# Supplementary Note: Mutations at a Nanobody Interface with a Probable Fe(2+)-Trafficking Protein

The target is a probable Fe(2+)-trafficking protein from Gammaproteobacteria; the sequence used may be one domain of it. The binder is a nanobody, a single antibody domain of 121 residues. Both chains are numbered sequentially from their first residue as shown, not by an antibody scheme.

Target: MSKIFCKKYQTELDALNIAPVPGEKGQYIKDNYSAKAWSDWLDLQTMLINENQLDLSNKENRKWLNDQMEKYLNNSDYQKPSGYIPQ

Starting nanobody: QVQLVESGGGLVQAGGSLRLSCAASGFTSSDLVFWWYRQAPGKEREWVAAIRSGTGRTWYADSVKGRFTISRDNAKNTVYLQMNSLKPEDTAVYYCNVLEYSSAPGLYSYWGQGTQVTVSA

Every structure here is a model, and every verdict on binding is a computed forecast drawn from how the modelled interface scored; nothing was measured.

The site on the target combines helices and loops. One helix presents S39, L42, D43, Q45, T46, M47, I49 and N50, and another R62, L65 and N66. Loops add P20, V21 and P22 on one side and Q53, L56 and S57 on the other. The surface is largely greasy, with an acidic spot at D43 and a basic one at R62.

In the starting model, binder W35 and W59 lay against the first helix, while binder R52 and R57 formed salt bridges with target D43. The third binder loop (CDR3) reached the target's loops and second helix through L99, Y101, S103, L107 and S109. In each round, mutations were made together on the best design so far, the parent. A new design replaced the parent only when it was predicted to bind better.

## 1. Positions 31, 99 and 107

The mutations were D to S at position 31, L to P at position 99 and L to F at position 107. Together they were predicted to diminish binding greatly, so the parent stayed. In the parent, D31 only grazed target L42, L99 packed against L56, and L107 packed on R62 and L65 while its backbone hydrogen-bonded to R62. The new complex could not be modelled reliably, so its contacts are unknown. Proline is smaller and stiffer than leucine, and poorer packing on L56 may have contributed.

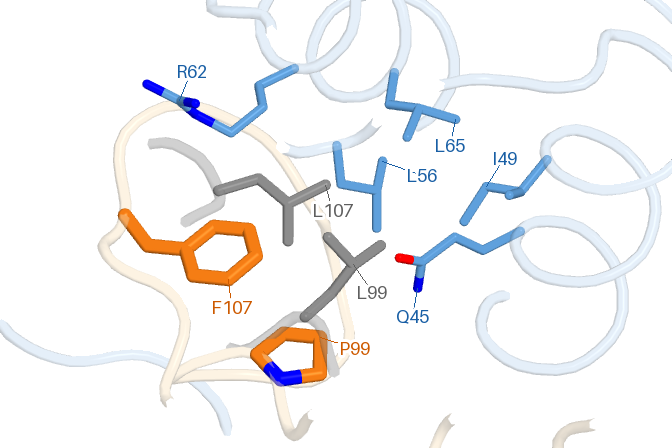
L to F at position 107 and L to P at position 99, near target Q45, I49, L56, R62 and L65; old side chains are gray, new ones orange and target residues blue. Here and below, any dashes link polar atoms that lie close in one sampled model; the text counts only contacts that most of the models share.

## 2. Positions 31, 102 and 108

This round combined D to G at position 31, S to N at position 102 and Y to F at position 108. The result was expected to be a weaker binder, and the parent was kept. All three residues sat at the edge of the interface, lightly touching target L42, P22 and R62 respectively, and their replacements did the same. The listed contacts therefore do not explain the loss.

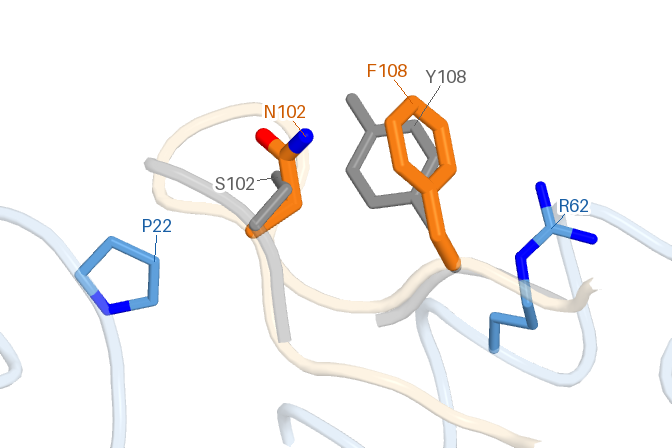
S to N at position 102 and Y to F at position 108, with target P22 and R62.

## 3. Positions 59 and 108

W to N at position 59 was paired with Y to R at position 108. The modelled interaction became much weaker, and the parent did not change. W59, in the second binder loop (CDR2), had covered target D43, T46 and M47, whereas Y108 made only slight contact with R62. No trustworthy placement emerged for the pair. Asparagine is small and polar, so the loss of the broad aromatic surface at position 59 is a likely factor.

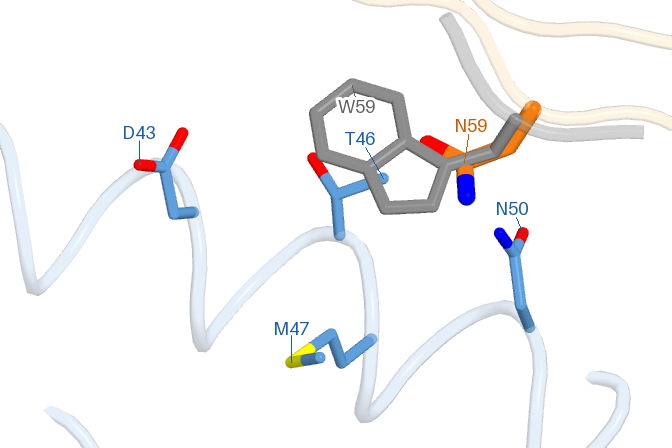
W to N at position 59, beside target D43, T46, M47 and N50.

## 4. Positions 57, 99 and 107

Here R became N at position 57, L became A at position 99 and L became M at position 107. The set was computed to be strongly unfavorable and was not carried forward. The parent's R57 formed a salt bridge with target D43, L99 packed on L56, and L107 met R62 and L65. The model gave no dependable view of the replacements. Asparagine carries no charge and cannot rebuild the salt bridge, which may be part of the cause.

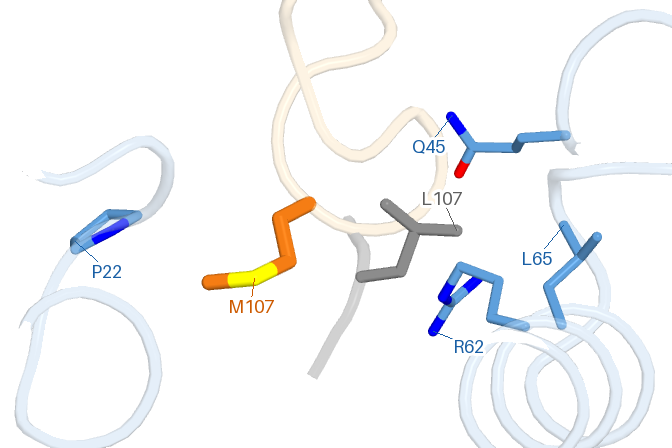
L to M at position 107, with target P22, Q45, R62 and L65.

## 5. Positions 52, 101 and 103

The mutations were R to L at position 52, Y to N at position 101 and S to G at position 103. They were predicted to destabilize the complex severely, leaving the parent in place. R52 had made a salt bridge with target D43 and hydrogen bonds to S39, including its backbone. Y101 packed on V21, W38 and M69 and hydrogen-bonded to W41 and Q45, while S103 lay against P22. What replaced these contacts could not be resolved. Leucine cannot pair with the acid at D43, a plausible contributor.

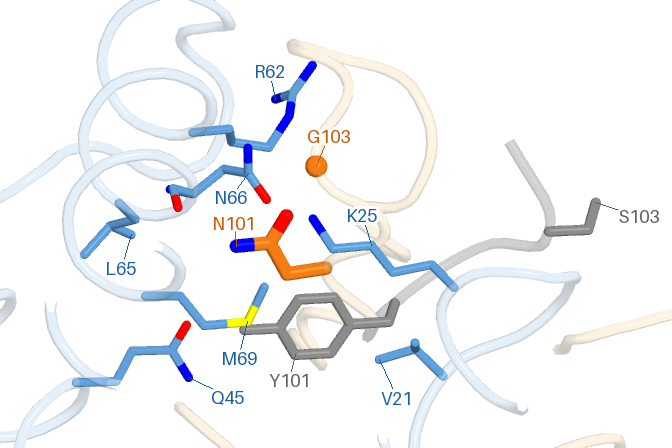
Y to N at position 101 and S to G at position 103, near target V21, K25, Q45, R62, L65, N66 and M69.

## 6. Positions 52, 99 and 109

R to Y at position 52 came with L to V at position 99 and S to T at position 109. A far weaker binder was expected, and the parent stood. Besides the contacts of R52 with S39, L42 and D43, the parent had L99 packed on L56 and the S109 side chain hydrogen-bonded to the backbone of L56. The new arrangement remained uncertain. Tyrosine can hydrogen-bond but lacks arginine's positive charge, so a lost salt bridge may again have mattered.

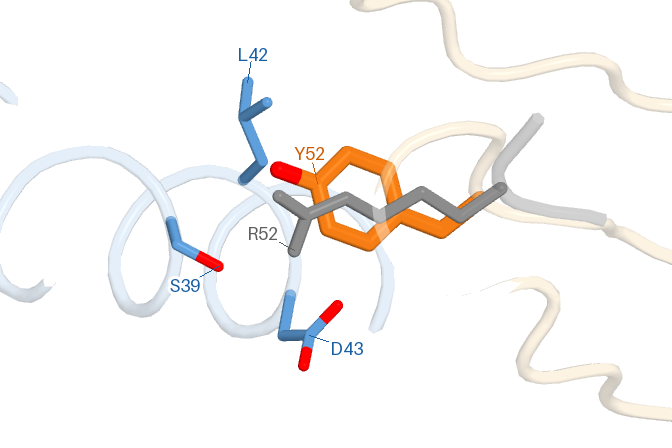
R to Y at position 52, laid onto the earlier design's pose, with target S39, L42 and D43.

## 7. Positions 31, 101 and 107

D to N at position 31, Y to F at position 101 and L to Y at position 107 were tried together. Binding was predicted to fall sharply, and the parent was retained. Phenylalanine lacks the hydroxyl of Y101, which had hydrogen bonds to target W41 and Q45. L107 had packed on R62 and L65, and D31 was peripheral. With no reliable model of the new complex, the cause stays open among the three.

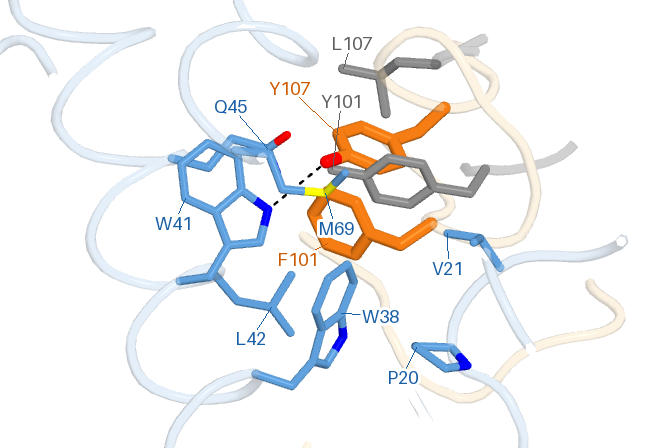
Y to F at position 101 and L to Y at position 107, with target P20, V21, W38, W41, L42, Q45 and M69.

## 8. Positions 99, 101 and 103

This design carried L to Y at position 99, Y to V at position 101 and S to K at position 103. It was computed to be highly unfavorable, so the parent remained. The original residues had packed on L56 (L99), on V21, W38 and M69 (Y101) and on P22 (S103). Their successors could not be placed with confidence. Tyrosine is bulkier and more polar than leucine, and may have suited the space beside L56 poorly.

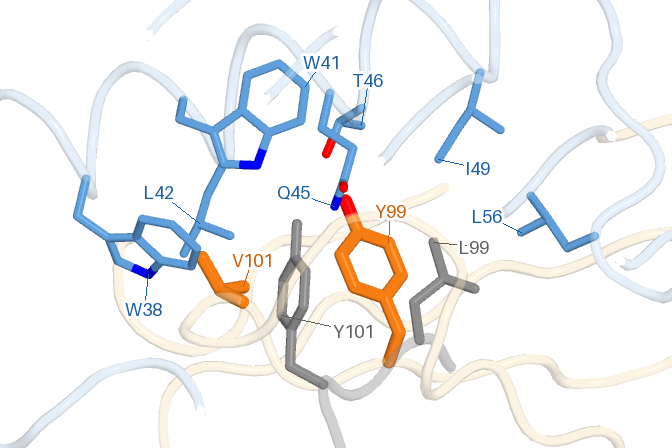
Y to V at position 101 and L to Y at position 99, laid onto the earlier design's pose, with target W38, W41, L42, Q45, T46, I49 and L56.

## 9. Positions 97, 101 and 102

N to D at position 97, Y to D at position 101 and S to L at position 102 formed the next set. Predicted binding was essentially unchanged, and the parent was kept. D101 held on to V21 but lost Y101's other contacts, and D97 made no steady contact. Elsewhere, L107 lost its backbone hydrogen bond to R62 and its packing on L65, and S109 lost its hydrogen bond to L56. In return, L102 packed on L65 and L99 on Q45. Leucine's greasy side chain at position 102 may have helped offset the losses.

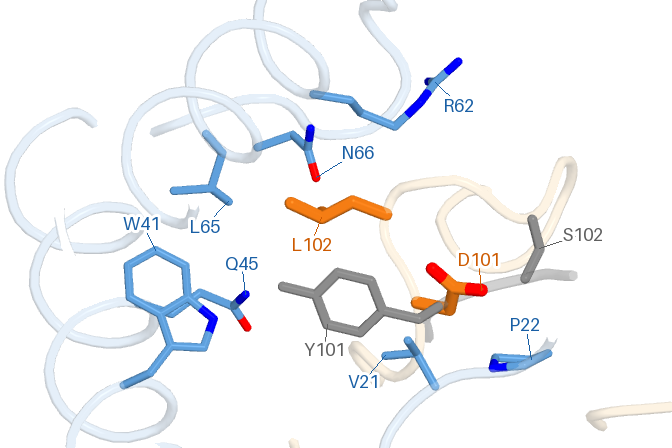
Y to D at position 101 and S to L at position 102, with target V21, P22, W41, Q45, R62, L65 and N66.

## 10. Positions 35, 99 and 107

The mutations were W to T at position 35, L to W at position 99 and L to D at position 107. The modelled interaction weakened dramatically, and the parent was unchanged. W35 had packed on target T46, I49 and L56 and hydrogen-bonded to N50; L99 and L107 had their usual partners. No new contacts could be assigned with confidence. Threonine is far smaller than tryptophan, so a poorly filled center is one likely reason.

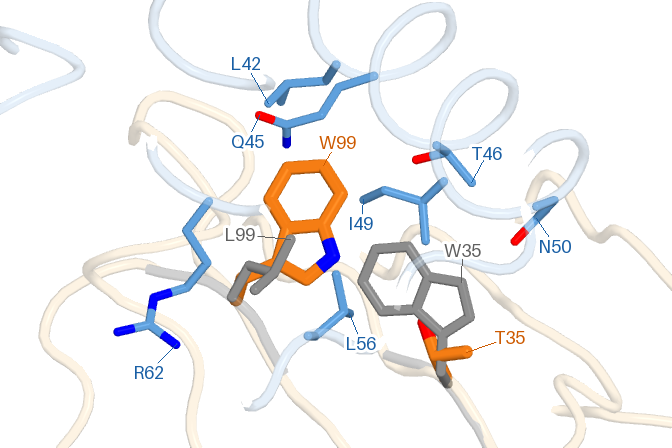
L to W at position 99 and W to T at position 35, laid onto the earlier design's pose, with target L42, Q45, T46, I49, N50, L56 and R62.

## 11. Positions 57, 107 and 108

R to Y at position 57, L to I at position 107 and Y to P at position 108 were combined. They were predicted to weaken binding by a wide margin, and the parent held. R57 had bridged to target D43, L107 had met R62 and L65, and Y108 had brushed R62. The modelled pose was too uncertain to show what followed. Tyrosine is uncharged, so the loss of attraction to D43 may have contributed.

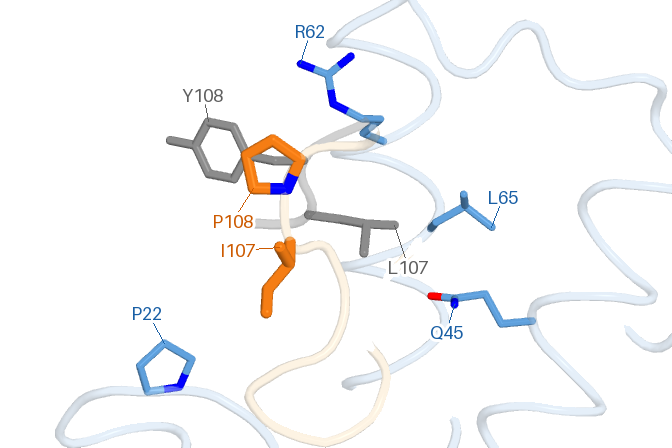
L to I at position 107 and Y to P at position 108, laid onto the earlier design's pose, with target P22, Q45, R62 and L65.

## 12. Positions 50, 57 and 103

This round brought A to L at position 50, R to N at position 57 and S to A at position 103. The complex was predicted to be heavily destabilized, and the parent stayed. A50 had lightly touched target T46 and N50, R57 had bridged to D43, and S103 had packed on P22. No secure model was obtained. Leucine is much larger than alanine and may have crowded the helix, though the mutation at position 57 is an equally open suspect.

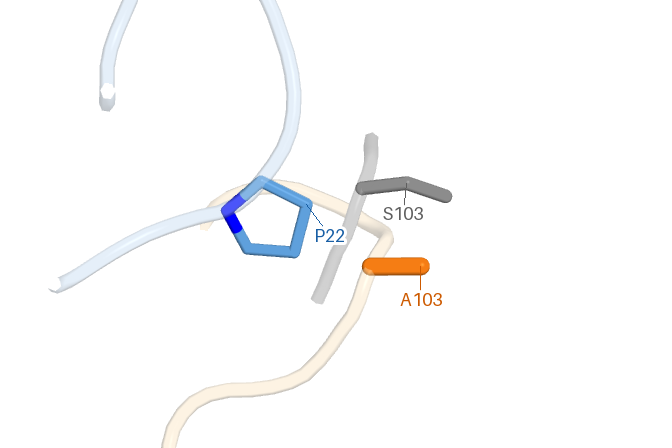
S to A at position 103, beside target P22.

## 13. Positions 102, 103 and 105

S to I at position 102, S to R at position 103 and P to D at position 105 were introduced together. The set was computed to be favorable and became the new parent. I102 still touched P22 only lightly, R103 made slight contact with V21 and P22, and position 105 had no steady contact before or after. The S109 hydrogen bond to L56 and the packing of W111 on L56 were both lost. The contacts do not account for the gain.

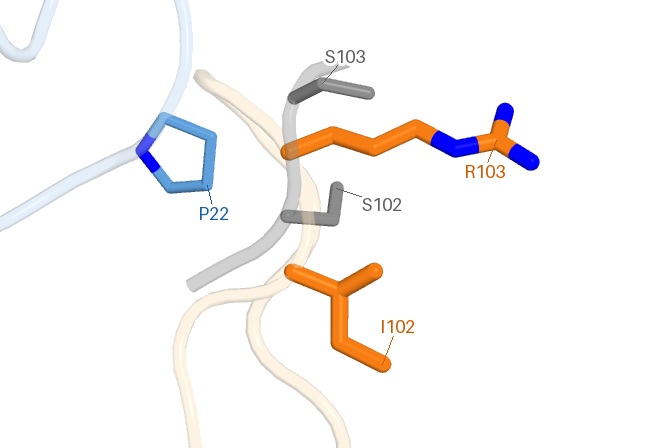
S to R at position 103 and S to I at position 102, near target P22.

## 14. Positions 54, 101 and 107

The mutations were G to D at position 54, Y to F at position 101 and L to F at position 107. They were predicted to boost binding, and this design became the parent. The binder shifted on the target. F101 packed on V21 and P22, without Y101's hydrogen bonds, and F107 packed on L56, S57 and R62 in place of L107's backbone hydrogen bond to R62. I102 now packed on L65, while D54 touched nothing steadily. The larger aromatic surface at position 107 may have helped. Both phenylalanines had appeared in earlier, weaker sets, so their companions evidently matter.

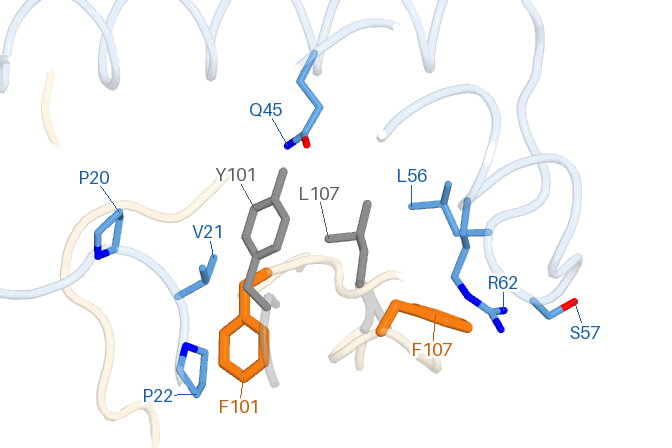
Y to F at position 101 and L to F at position 107, with target P20, V21, P22, Q45, L56, S57 and R62.

## 15. Positions 50, 99 and 101

A to I at position 50 and L to Y at position 99 were joined by F to Y at position 101, restoring the original tyrosine there. A much weaker binder was expected, and the parent was kept. Y99 still packed on L56, Y101 still packed on V21 and P22, and I50 gained packing on T46. The pose shifted, however, and W35 lost its hydrogen bond to N50. The bulkier I50 may have disturbed that neighborhood, but the contacts only partly explain so large a drop.

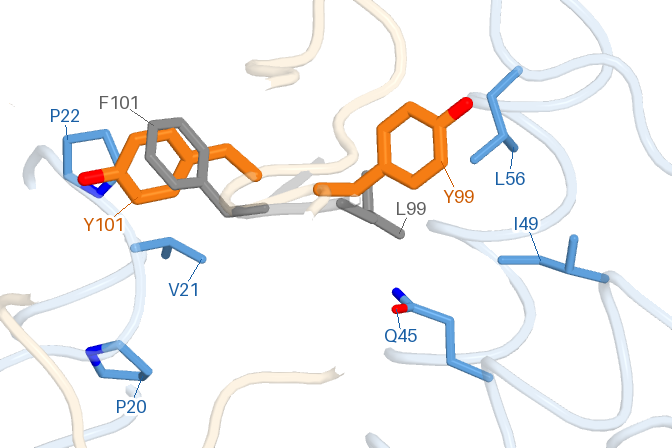
F to Y at position 101 and L to Y at position 99, with target P20, V21, P22, Q45, I49 and L56.

## 16. Positions 103 and 109

R to S at position 103, a return to the original residue, was paired with S to N at position 109. This pair was predicted to stabilize the complex and was carried forward. R103 had only grazed P22 and R62, and S103 made no steady contact. N109 lightly touched L56, where S109 had touched nothing steadily. Such small changes leave the gain largely unexplained.

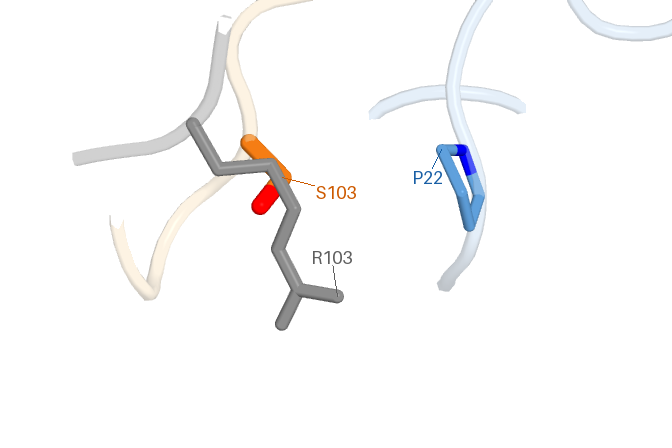
R to S at position 103, near target P22.

## The best design

The design from round 16 was the best overall, and was predicted to bind far more strongly than the starting nanobody. It differs from the start at six positions: D54, F101, I102, D105, F107 and N109.

Final nanobody: QVQLVESGGGLVQAGGSLRLSCAASGFTSSDLVFWWYRQAPGKEREWVAAIRSDTGRTWYADSVKGRFTISRDNAKNTVYLQMNSLKPEDTAVYYCNVLEFISADGFYNYWGQGTQVTVSA

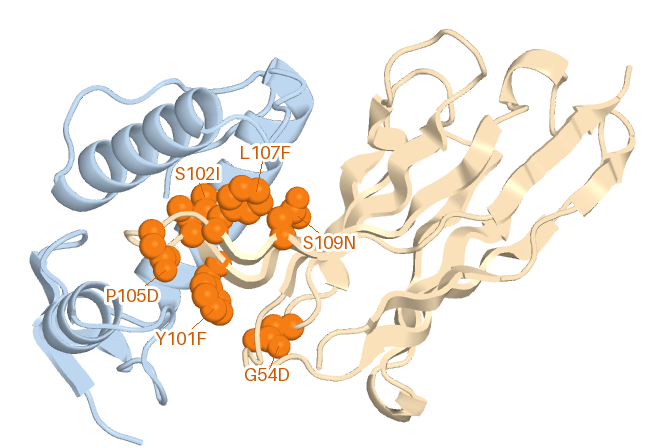
The whole final complex, with the target pale blue, the binder pale orange and the side chains that differ from the start shown as orange spheres.

## What this target wants from a binder

The predictions favored a positive charge facing target D43. In the final model, binder R52 and R57 both bridged to it, and every set that replaced either with an uncharged residue was far weaker. They also favored broad aromatic side chains at positions 35 and 59, against the helix around T46. Position 50, between them, is best kept small, since both sets with a bulkier residue there lost heavily.

Leucine at position 99 suited target L56. Smaller, larger and stiffer replacements all came in much weaker sets, although never alone. At position 101, phenylalanine against V21 and P22 served the best design, yet aspartate was tolerated once, so the tyrosine's hydrogen bonds do not look essential. Position 107 favored phenylalanine against L56, S57 and R62, but only in the right company. A greasy residue at position 102 could reach L65; leucine there came in a neutral set and isoleucine in a favorable one.

Changes at positions 31 and 108 never appeared in an improved design, so leaving them alone is the safer choice. The benefits of D54, D105 and N109 are less certain, because they arrived with other mutations and made little or no contact. No mutation was tested by itself, so each of these preferences is an inference from combinations, and whether any of these designs really binds remains unknown.